A leucine on the surface of the target, the bacterial phosphocarrier protein NPr, lay where the first helix, third helix and a loop of an 86-residue minibinder came together. Nothing was measured in a lab: the structures were computed, and each effect was judged from the predicted interface.

Target sequence: MQRRTVQVTNRLGLHARAAAKLVQVANRFQSAITLARSDTGQTADAKSILGVLLLAASAGTHLDVTTSGEDEMEAIEAICRLIESKFGEEEGRPGS

Starting binder: SVGKAFDLLQMALRSAGIPGMEEPIRRIERRLREVLEEPFSREERREVRELAEAMVKDVREERSMFEEETAEDLLAFLNEVIRRLQ

Structure prediction before any mutation:
């Protein structure tokens, strides 16, 4: 079992588009993947679009990511990297 | 806008889990059909389609959260969205 805390920092938080990307990544892995809000303890299966949307994680929210299974190390790395990259929402923007 | 399509899909899914929301859901579906007439990029179409596919998976796996007819109607609508965005 792997566990890591990451912060949601994209402006819109875990809204529909970000949630869809997270579920897509989570579904690549055989491991069980759980997200929990650090502030409330509310949990969701990262493979459930309903569950992920109901977390309603805004910018600034800390999420505890837990993975368990054969590919748990790869799974936690991929999920945390997605969150830390702001779900890819701010990488392609003209910022220069 | 593609952002409106994401919002409308989320609203439809949330409303489908609430009894008595049949009329609001139909209005959301009509509005989404209108939004989908807008030109979306290839990437935008793929992103909306993938959300709809994730919703199909959840509705099928969580059938007990929905009345049978509500689940069937939502699945039919979600599959229509997926077809239009291929």
């Amino acid at each position: 079992m792997q566990r890591r805390t990451v912060q949601v920092t994209n402006r819109l938080g875990l809204h529909a588009r970000a949630a869809a990307k997270l579920v897509q990544v989570a579904n690549r892995f055989q491991s069980a993947i759980t997200l929990a809000r650090s502030d409330t303890g509310q949990t969701a299966d990262a493979k459930s679009i309903l569950g992920v949307l109901l977390l309603a994680a805004s910018a600034g929210t800390h999420l505890d990511v837990t993975t368990s299974g054969e590919d748990e190390m790869e799974a936690i790395e991929a999920i945390c990297r997605l969150i830390e990259s702001k779900f890819g929402e701010e990488e392609g923007r003209p910022g220069s | 806008s593609v952002g409106k399509a994401f919002d409308l899909l989320q609203m439809a899914l949330r409303s489908a889990g609430i009894p008595g929301m049949e009329e609001p859901i139909r209005r959301i579906e009509r509005r989404l059909r209108e939004v989908l007439e807008e030109p979306f990029s290839r990437e935008e179409r793929r992103e909306v389609r993938e959300l709809a596919e994730a919703m199909v998976k959840d509705v099928r796996e969580e059938r007990s959260m929905f009345e049978e007819e509500t689940a069937e109607d939502l699945l039919a609508f979600l599959n229509e969205v997926i077809r239009r965005l291929q």

That leucine was NPr's Leu50. Every swap was made in the binder and compared with the working design, the best one up to that point.

The first trial, Met55Trp, changed a third-helix methionine that grazed NPr's Ile49. By the model's reckoning, the variant was a far weaker binder than the starting design. It could not be placed reliably, perhaps because the bulky indole had no room.

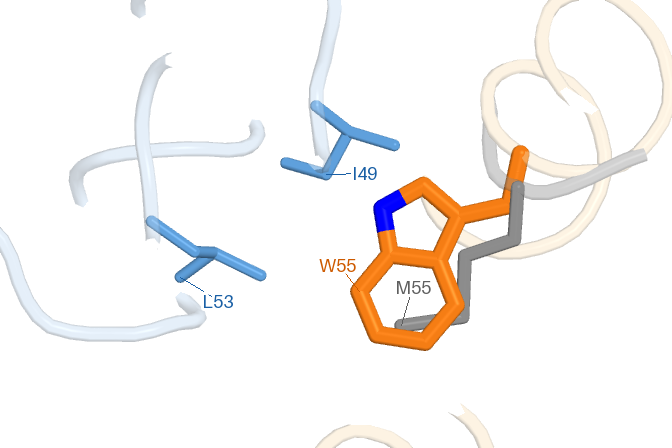
Met55Trp is overlaid on the earlier pose, with the old side chain gray, the new one orange and NPr's Ile49 and Leu53 blue. Each close-up shows one of several predicted models, with close polar atoms joined by dashes; the text counts only contacts that most of the models share.

Phe6Val replaced a first-helix ring that rested against NPr's Ala16 and Arg17. The modelled complex held together less tightly than the working design's. Its geometry was uncertain, but valine may have been too short to cover that surface.

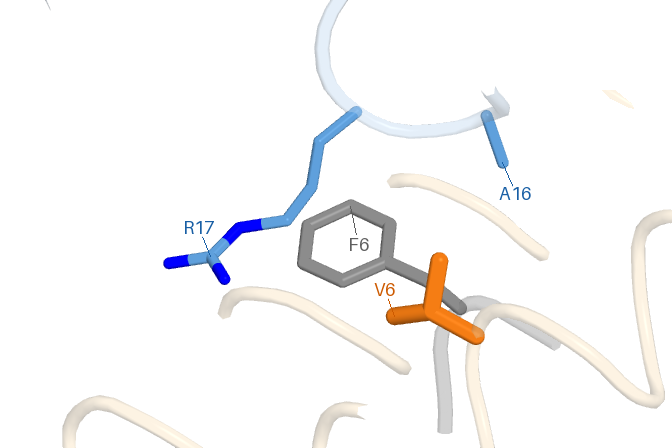
Phe6Val is shown with NPr's Ala16 and Arg17.

Phe6Tyr added a hydroxyl to the same ring beside NPr's Ala16 and Arg17. Relative to the working design, it was predicted to bind worse. Again no dependable arrangement emerged; taken with valine, this suggested a preference for a large, wholly nonpolar side chain.

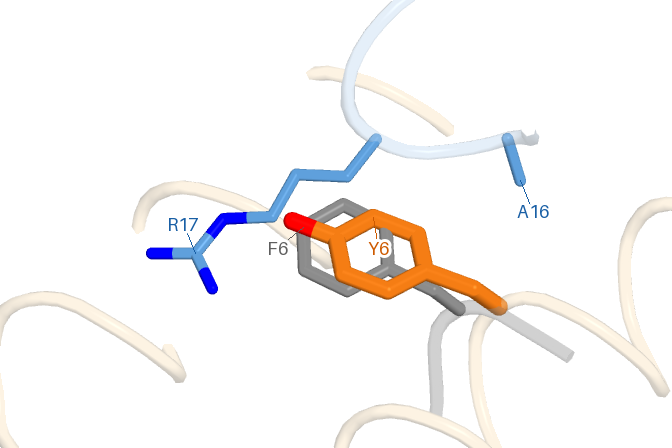
Phe6Tyr is shown with NPr's Ala16 and Arg17.

Leu51Arg changed a third-helix leucine lying against NPr's Ala20 and Ile49. Predicted affinity fell sharply. The model found no convincing placement, plausibly because a long, charged side chain was costly to bury on this nonpolar patch.

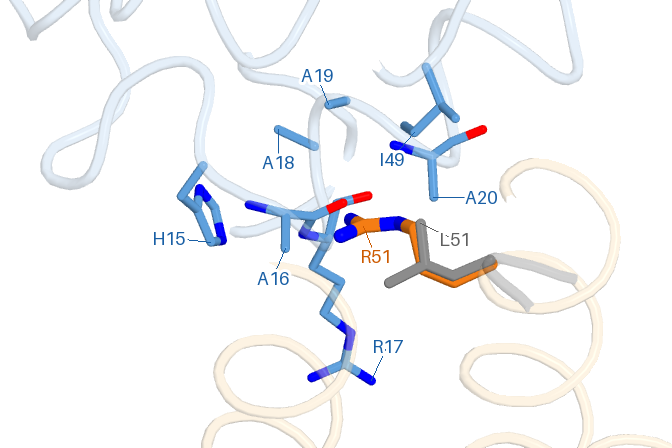
Leu51Arg is overlaid on the earlier pose, near NPr's Ala16, Arg17, Ala20 and Ile49.

Glu50Asn replaced a third-helix glutamate that brushed NPr's Gln24. The swap made computed binding stronger and was kept. The shorter, neutral asparagine settled against that glutamine, although so small a change in contact did not clearly explain the gain.

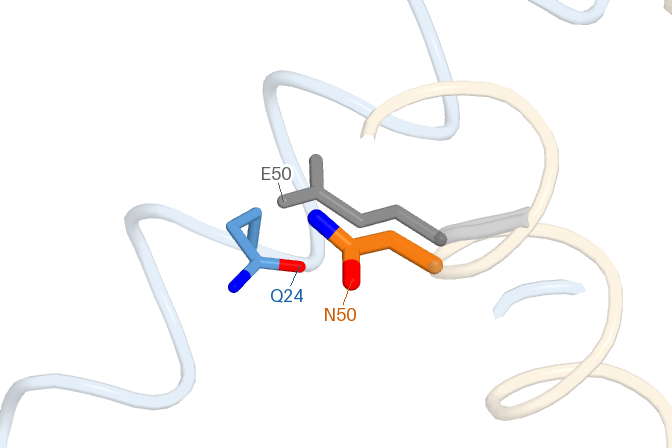
Glu50Asn is shown beside NPr's Gln24.

Asp58Ser shortened a third-helix aspartate that lay against NPr's Ser48, Ile49 and Leu50, hydrogen bonding to the serine and to the backbone of the other two. The model rated this variant a far stronger binder, and it became the working design. The new serine bonded to the backbone of NPr's Leu50, while the binder's Glu62 took up the bond to Ser48. A small hydroxyl probably satisfied the backbone without the cost of burying a charge.

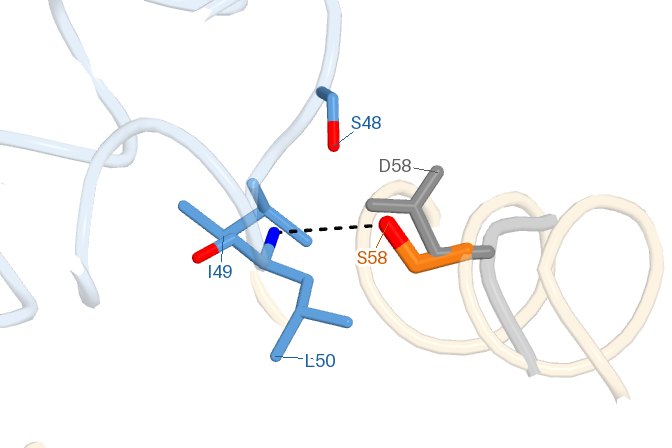
Asp58Ser is shown with NPr's Ser48, Ile49 and Leu50.

Ala54Val enlarged a third-helix alanine that touched NPr's Ile49. The resulting complex was predicted to be much less tight. Valine reached NPr's Val23 as well, but the binder's Ser58 lost its backbone hydrogen bond. Valine branches right beside the main chain, which suits helices poorly and may have nudged this one out of position.

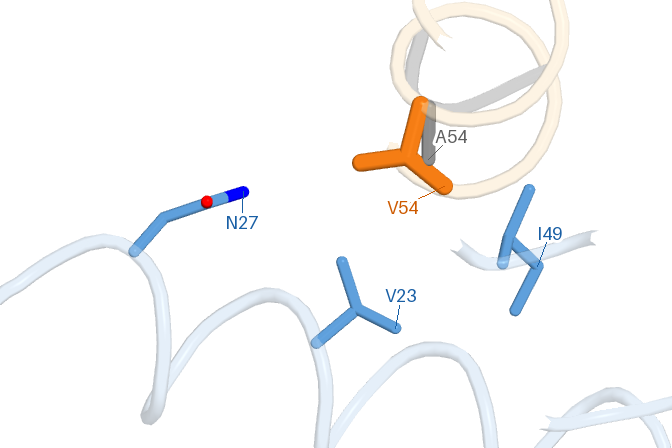
Ala54Val is shown with NPr's Val23, Asn27 and Ile49.

Gly17Thr gave a side chain to a first-helix position with no consistent target contact. Compared with the working design, it was expected to bind better, and it was carried forward. Threonine only skimmed NPr's Leu50, and the binder's Glu62 stopped resting on that leucine, so the contacts left the gain unexplained. Replacing a flexible glycine may have steadied the helix.

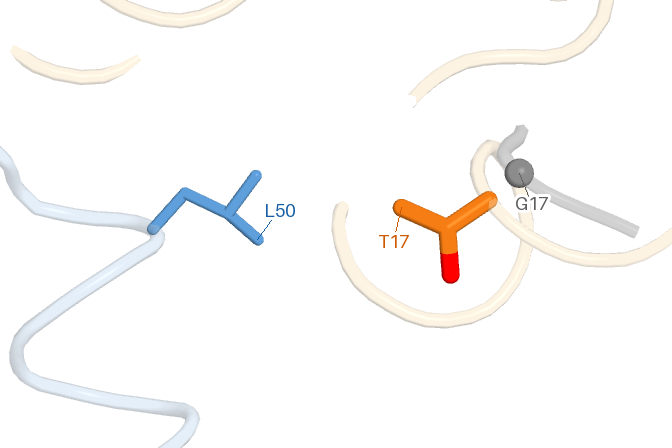
Gly17Thr is shown beside NPr's Leu50.

Gln10Glu changed a first-helix glutamine that touched NPr's Ala16 and Leu53 and by then hydrogen bonded to the alanine's backbone. Modelled affinity was maintained, and glutamine stayed. Glutamate made the same contacts, suggesting that shape mattered more than charge here.

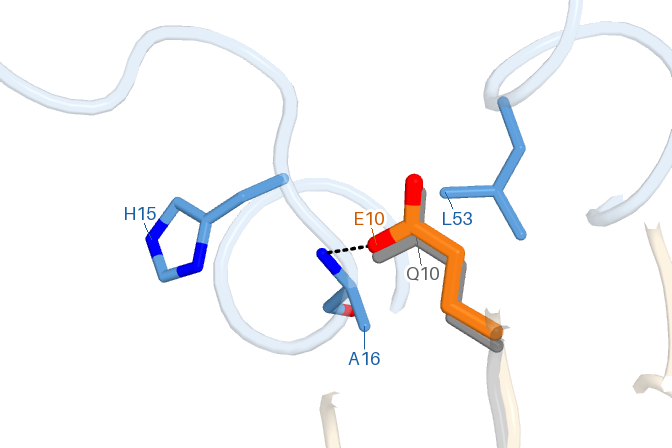
Gln10Glu is shown with NPr's His15, Ala16 and Leu53.

Arg14Leu and Ala54Leu came in one trial. The first-helix arginine had hydrogen bonded to the backbone of NPr's Leu53, and the alanine had touched NPr's Ile49. Together the swaps made predicted binding stronger, and both were kept. The binder's Leu14 met NPr's Leu54, while the binder's own Leu54 spread over NPr's Ala20, Val23 and Ile49. Added nonpolar burial was the likely reason, but neither swap could be credited alone.

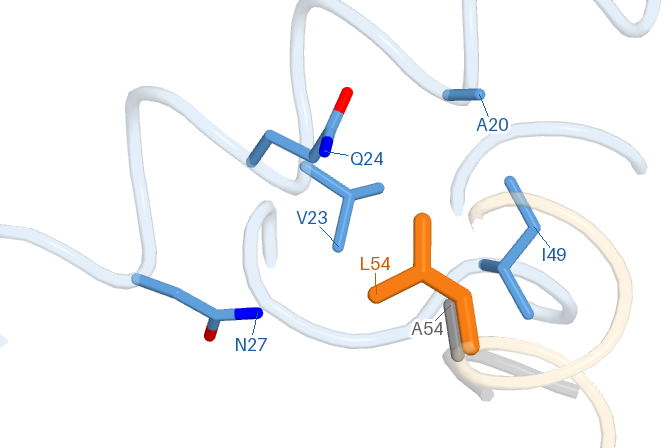
Ala54Leu is shown with NPr's Ala20, Val23, Gln24, Asn27 and Ile49.

Leu51Thr returned to the leucine against NPr's Ala20 and Ile49. In the model's estimate, the variant was about as good a binder as the working design, which kept leucine. Threonine held only the Ala20 contact, so reaching Ile49 from here seemed dispensable, perhaps because the binder's Leu54 also covered it.

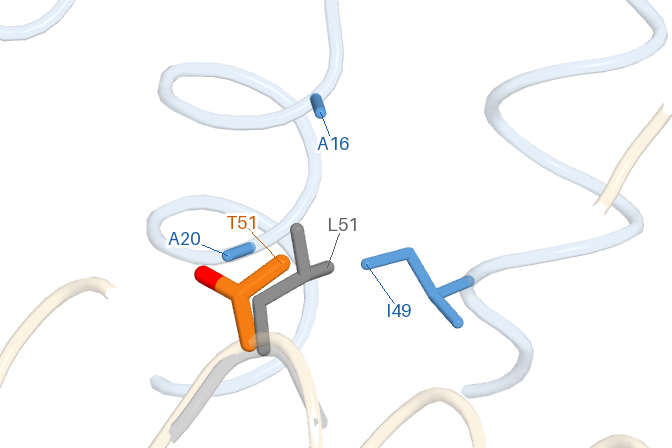
Leu51Thr is shown with NPr's Ala16, Ala20 and Ile49.

Leu13Lys replaced a first-helix leucine that leaned on NPr's Leu50. The computed complex was bound far less tightly. No trustworthy structure resulted, but trading a leucine pairing for a charge at a nonpolar surface was probably costly.

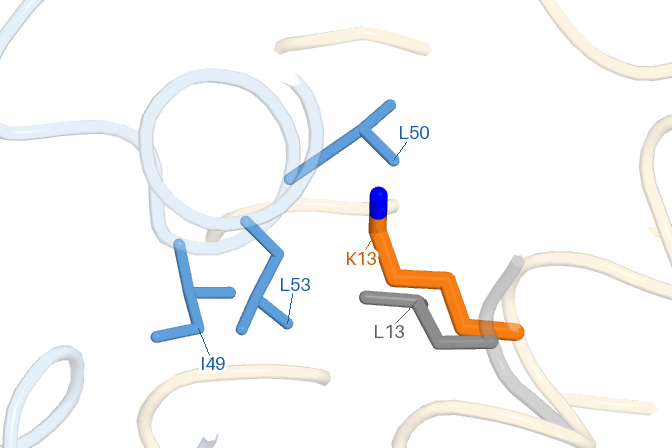
Leu13Lys is overlaid on the earlier pose, near NPr's Ile49, Leu50 and Leu53.

Met65Glu changed a loop methionine that also lay on NPr's Leu50. Relative to the working design, it was predicted to bind about the same, and methionine stayed. Glutamate kept the contact, possibly using its carbon stem while the loop let its charge face water.

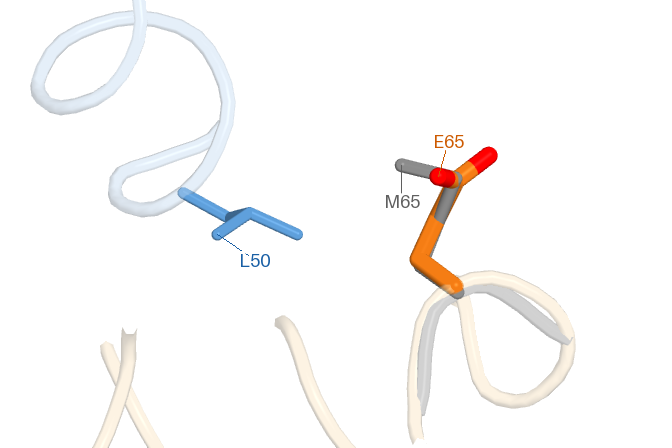
Met65Glu is shown beside NPr's Leu50.

Glu44Ala and Leu54Val were made together in the third helix, where the glutamate had grazed NPr's Arg17 and the leucine had covered its Ala20, Val23 and Ile49. Expected affinity dropped steeply. Alanine made no lasting contact, valine missed Ala20, and the binder's Ser58 lost its bond to the backbone of NPr's Leu50. The resemblance to Ala54Val pointed to valine, though this trial could not separate the swaps.

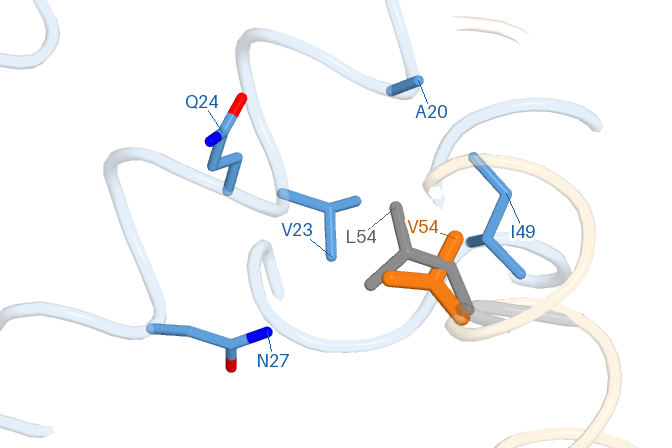
Leu54Val is shown with NPr's Ala20, Val23, Gln24, Asn27 and Ile49.

Ser58Met replaced the serine that now hydrogen bonded to the backbone of NPr's Ile49 and Leu50. The swap made modelled binding much weaker. Methionine lay against those residues and NPr's Ser48, but the backbone bonds disappeared, as did the bond from the binder's Glu62 to Ser48. It probably covered polar groups while leaving them without partners.

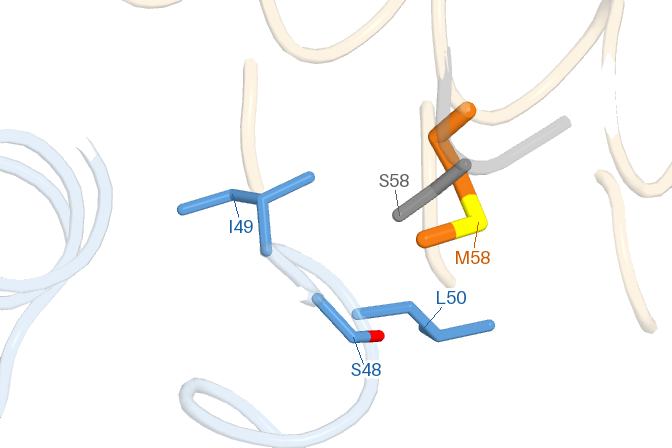
Ser58Met is shown with NPr's Ser48, Ile49 and Leu50.

Asn50Glu put the starting residue back where asparagine by now only brushed NPr's Gln24. By the model's reckoning, this binder was about equal to the working design, so asparagine stayed. Glutamate lay against the glutamine and hydrogen bonded to it. Asparagine's earlier advantage may therefore have depended on the surrounding design.

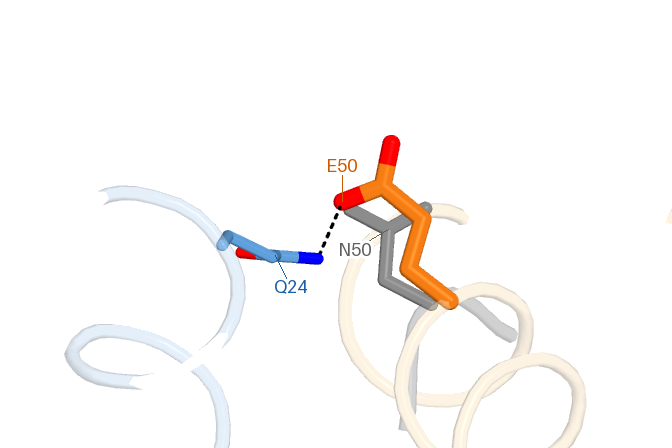
Asn50Glu is shown beside NPr's Gln24.

Leu54Tyr put a ring in place of the binder leucine covering NPr's Ala20, Val23 and Ile49. The predicted complex was about as tight as before, and leucine was retained. Tyrosine kept those contacts and added NPr's Gln24, suggesting that valine's trouble here had come from its branching and not from a lack of room for larger residues.

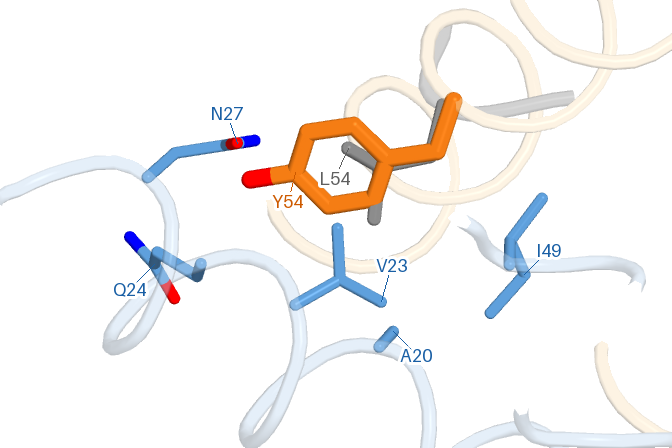
Leu54Tyr is shown with NPr's Ala20, Val23, Gln24, Asn27 and Ile49.

The best design overall carried Arg14Leu, Gly17Thr, Glu50Asn, Ala54Leu and Asp58Ser. It was predicted to bind far better than the start, with a confidently modelled interface.

Final binder: SVGKAFDLLQMALLSATIPGMEEPIRRIERRLREVLEEPFSREERREVRNLAELMVKSVREERSMFEEETAEDLLAFLNEVIRRLQ

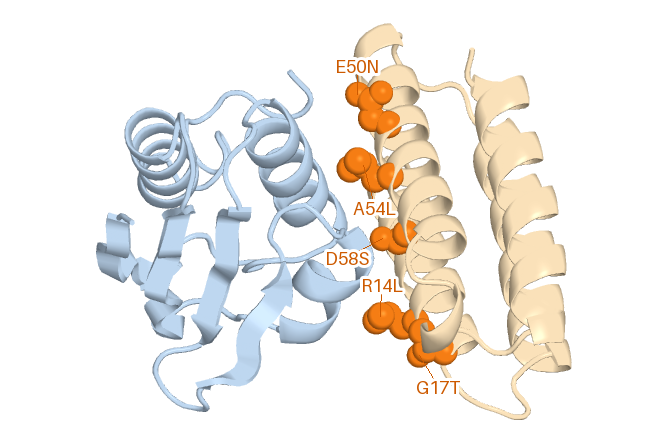
The whole final complex is shown with NPr pale blue, the binder pale orange and the side chains that differ from the start as orange spheres.

Against NPr, the predictions favored nonpolar cover around a small polar anchor. The anchor was the binder's Ser58, bonded to the backbone of NPr's Ile49 and Leu50, with the binder's Glu62 bonded to the neighboring Ser48. Aspartate and methionine both fared far worse at position 58. The cover included the binder's Phe6 on NPr's Ala16 and Arg17, its Leu13, Met65 and Phe66 on NPr's Leu50, and leucine or tyrosine at its position 54 across NPr's Ala20, Val23 and Ile49. The binder's Leu14 was favored only as part of a pair, and the salt bridge from its Glu47 to NPr's Arg17 went untested.

Elsewhere on the binder, the predictions preferred threonine to glycine at 17, accepted leucine or threonine at 51, and tolerated glutamate at 10, 65 and, in the final setting, 50. They argued against positive charge at 13 or 51, valine at 54, tryptophan at 55, and valine or tyrosine at 6. Extra packing did not pay when the hydrogen bond to the backbone of NPr's Leu50 was lost with it.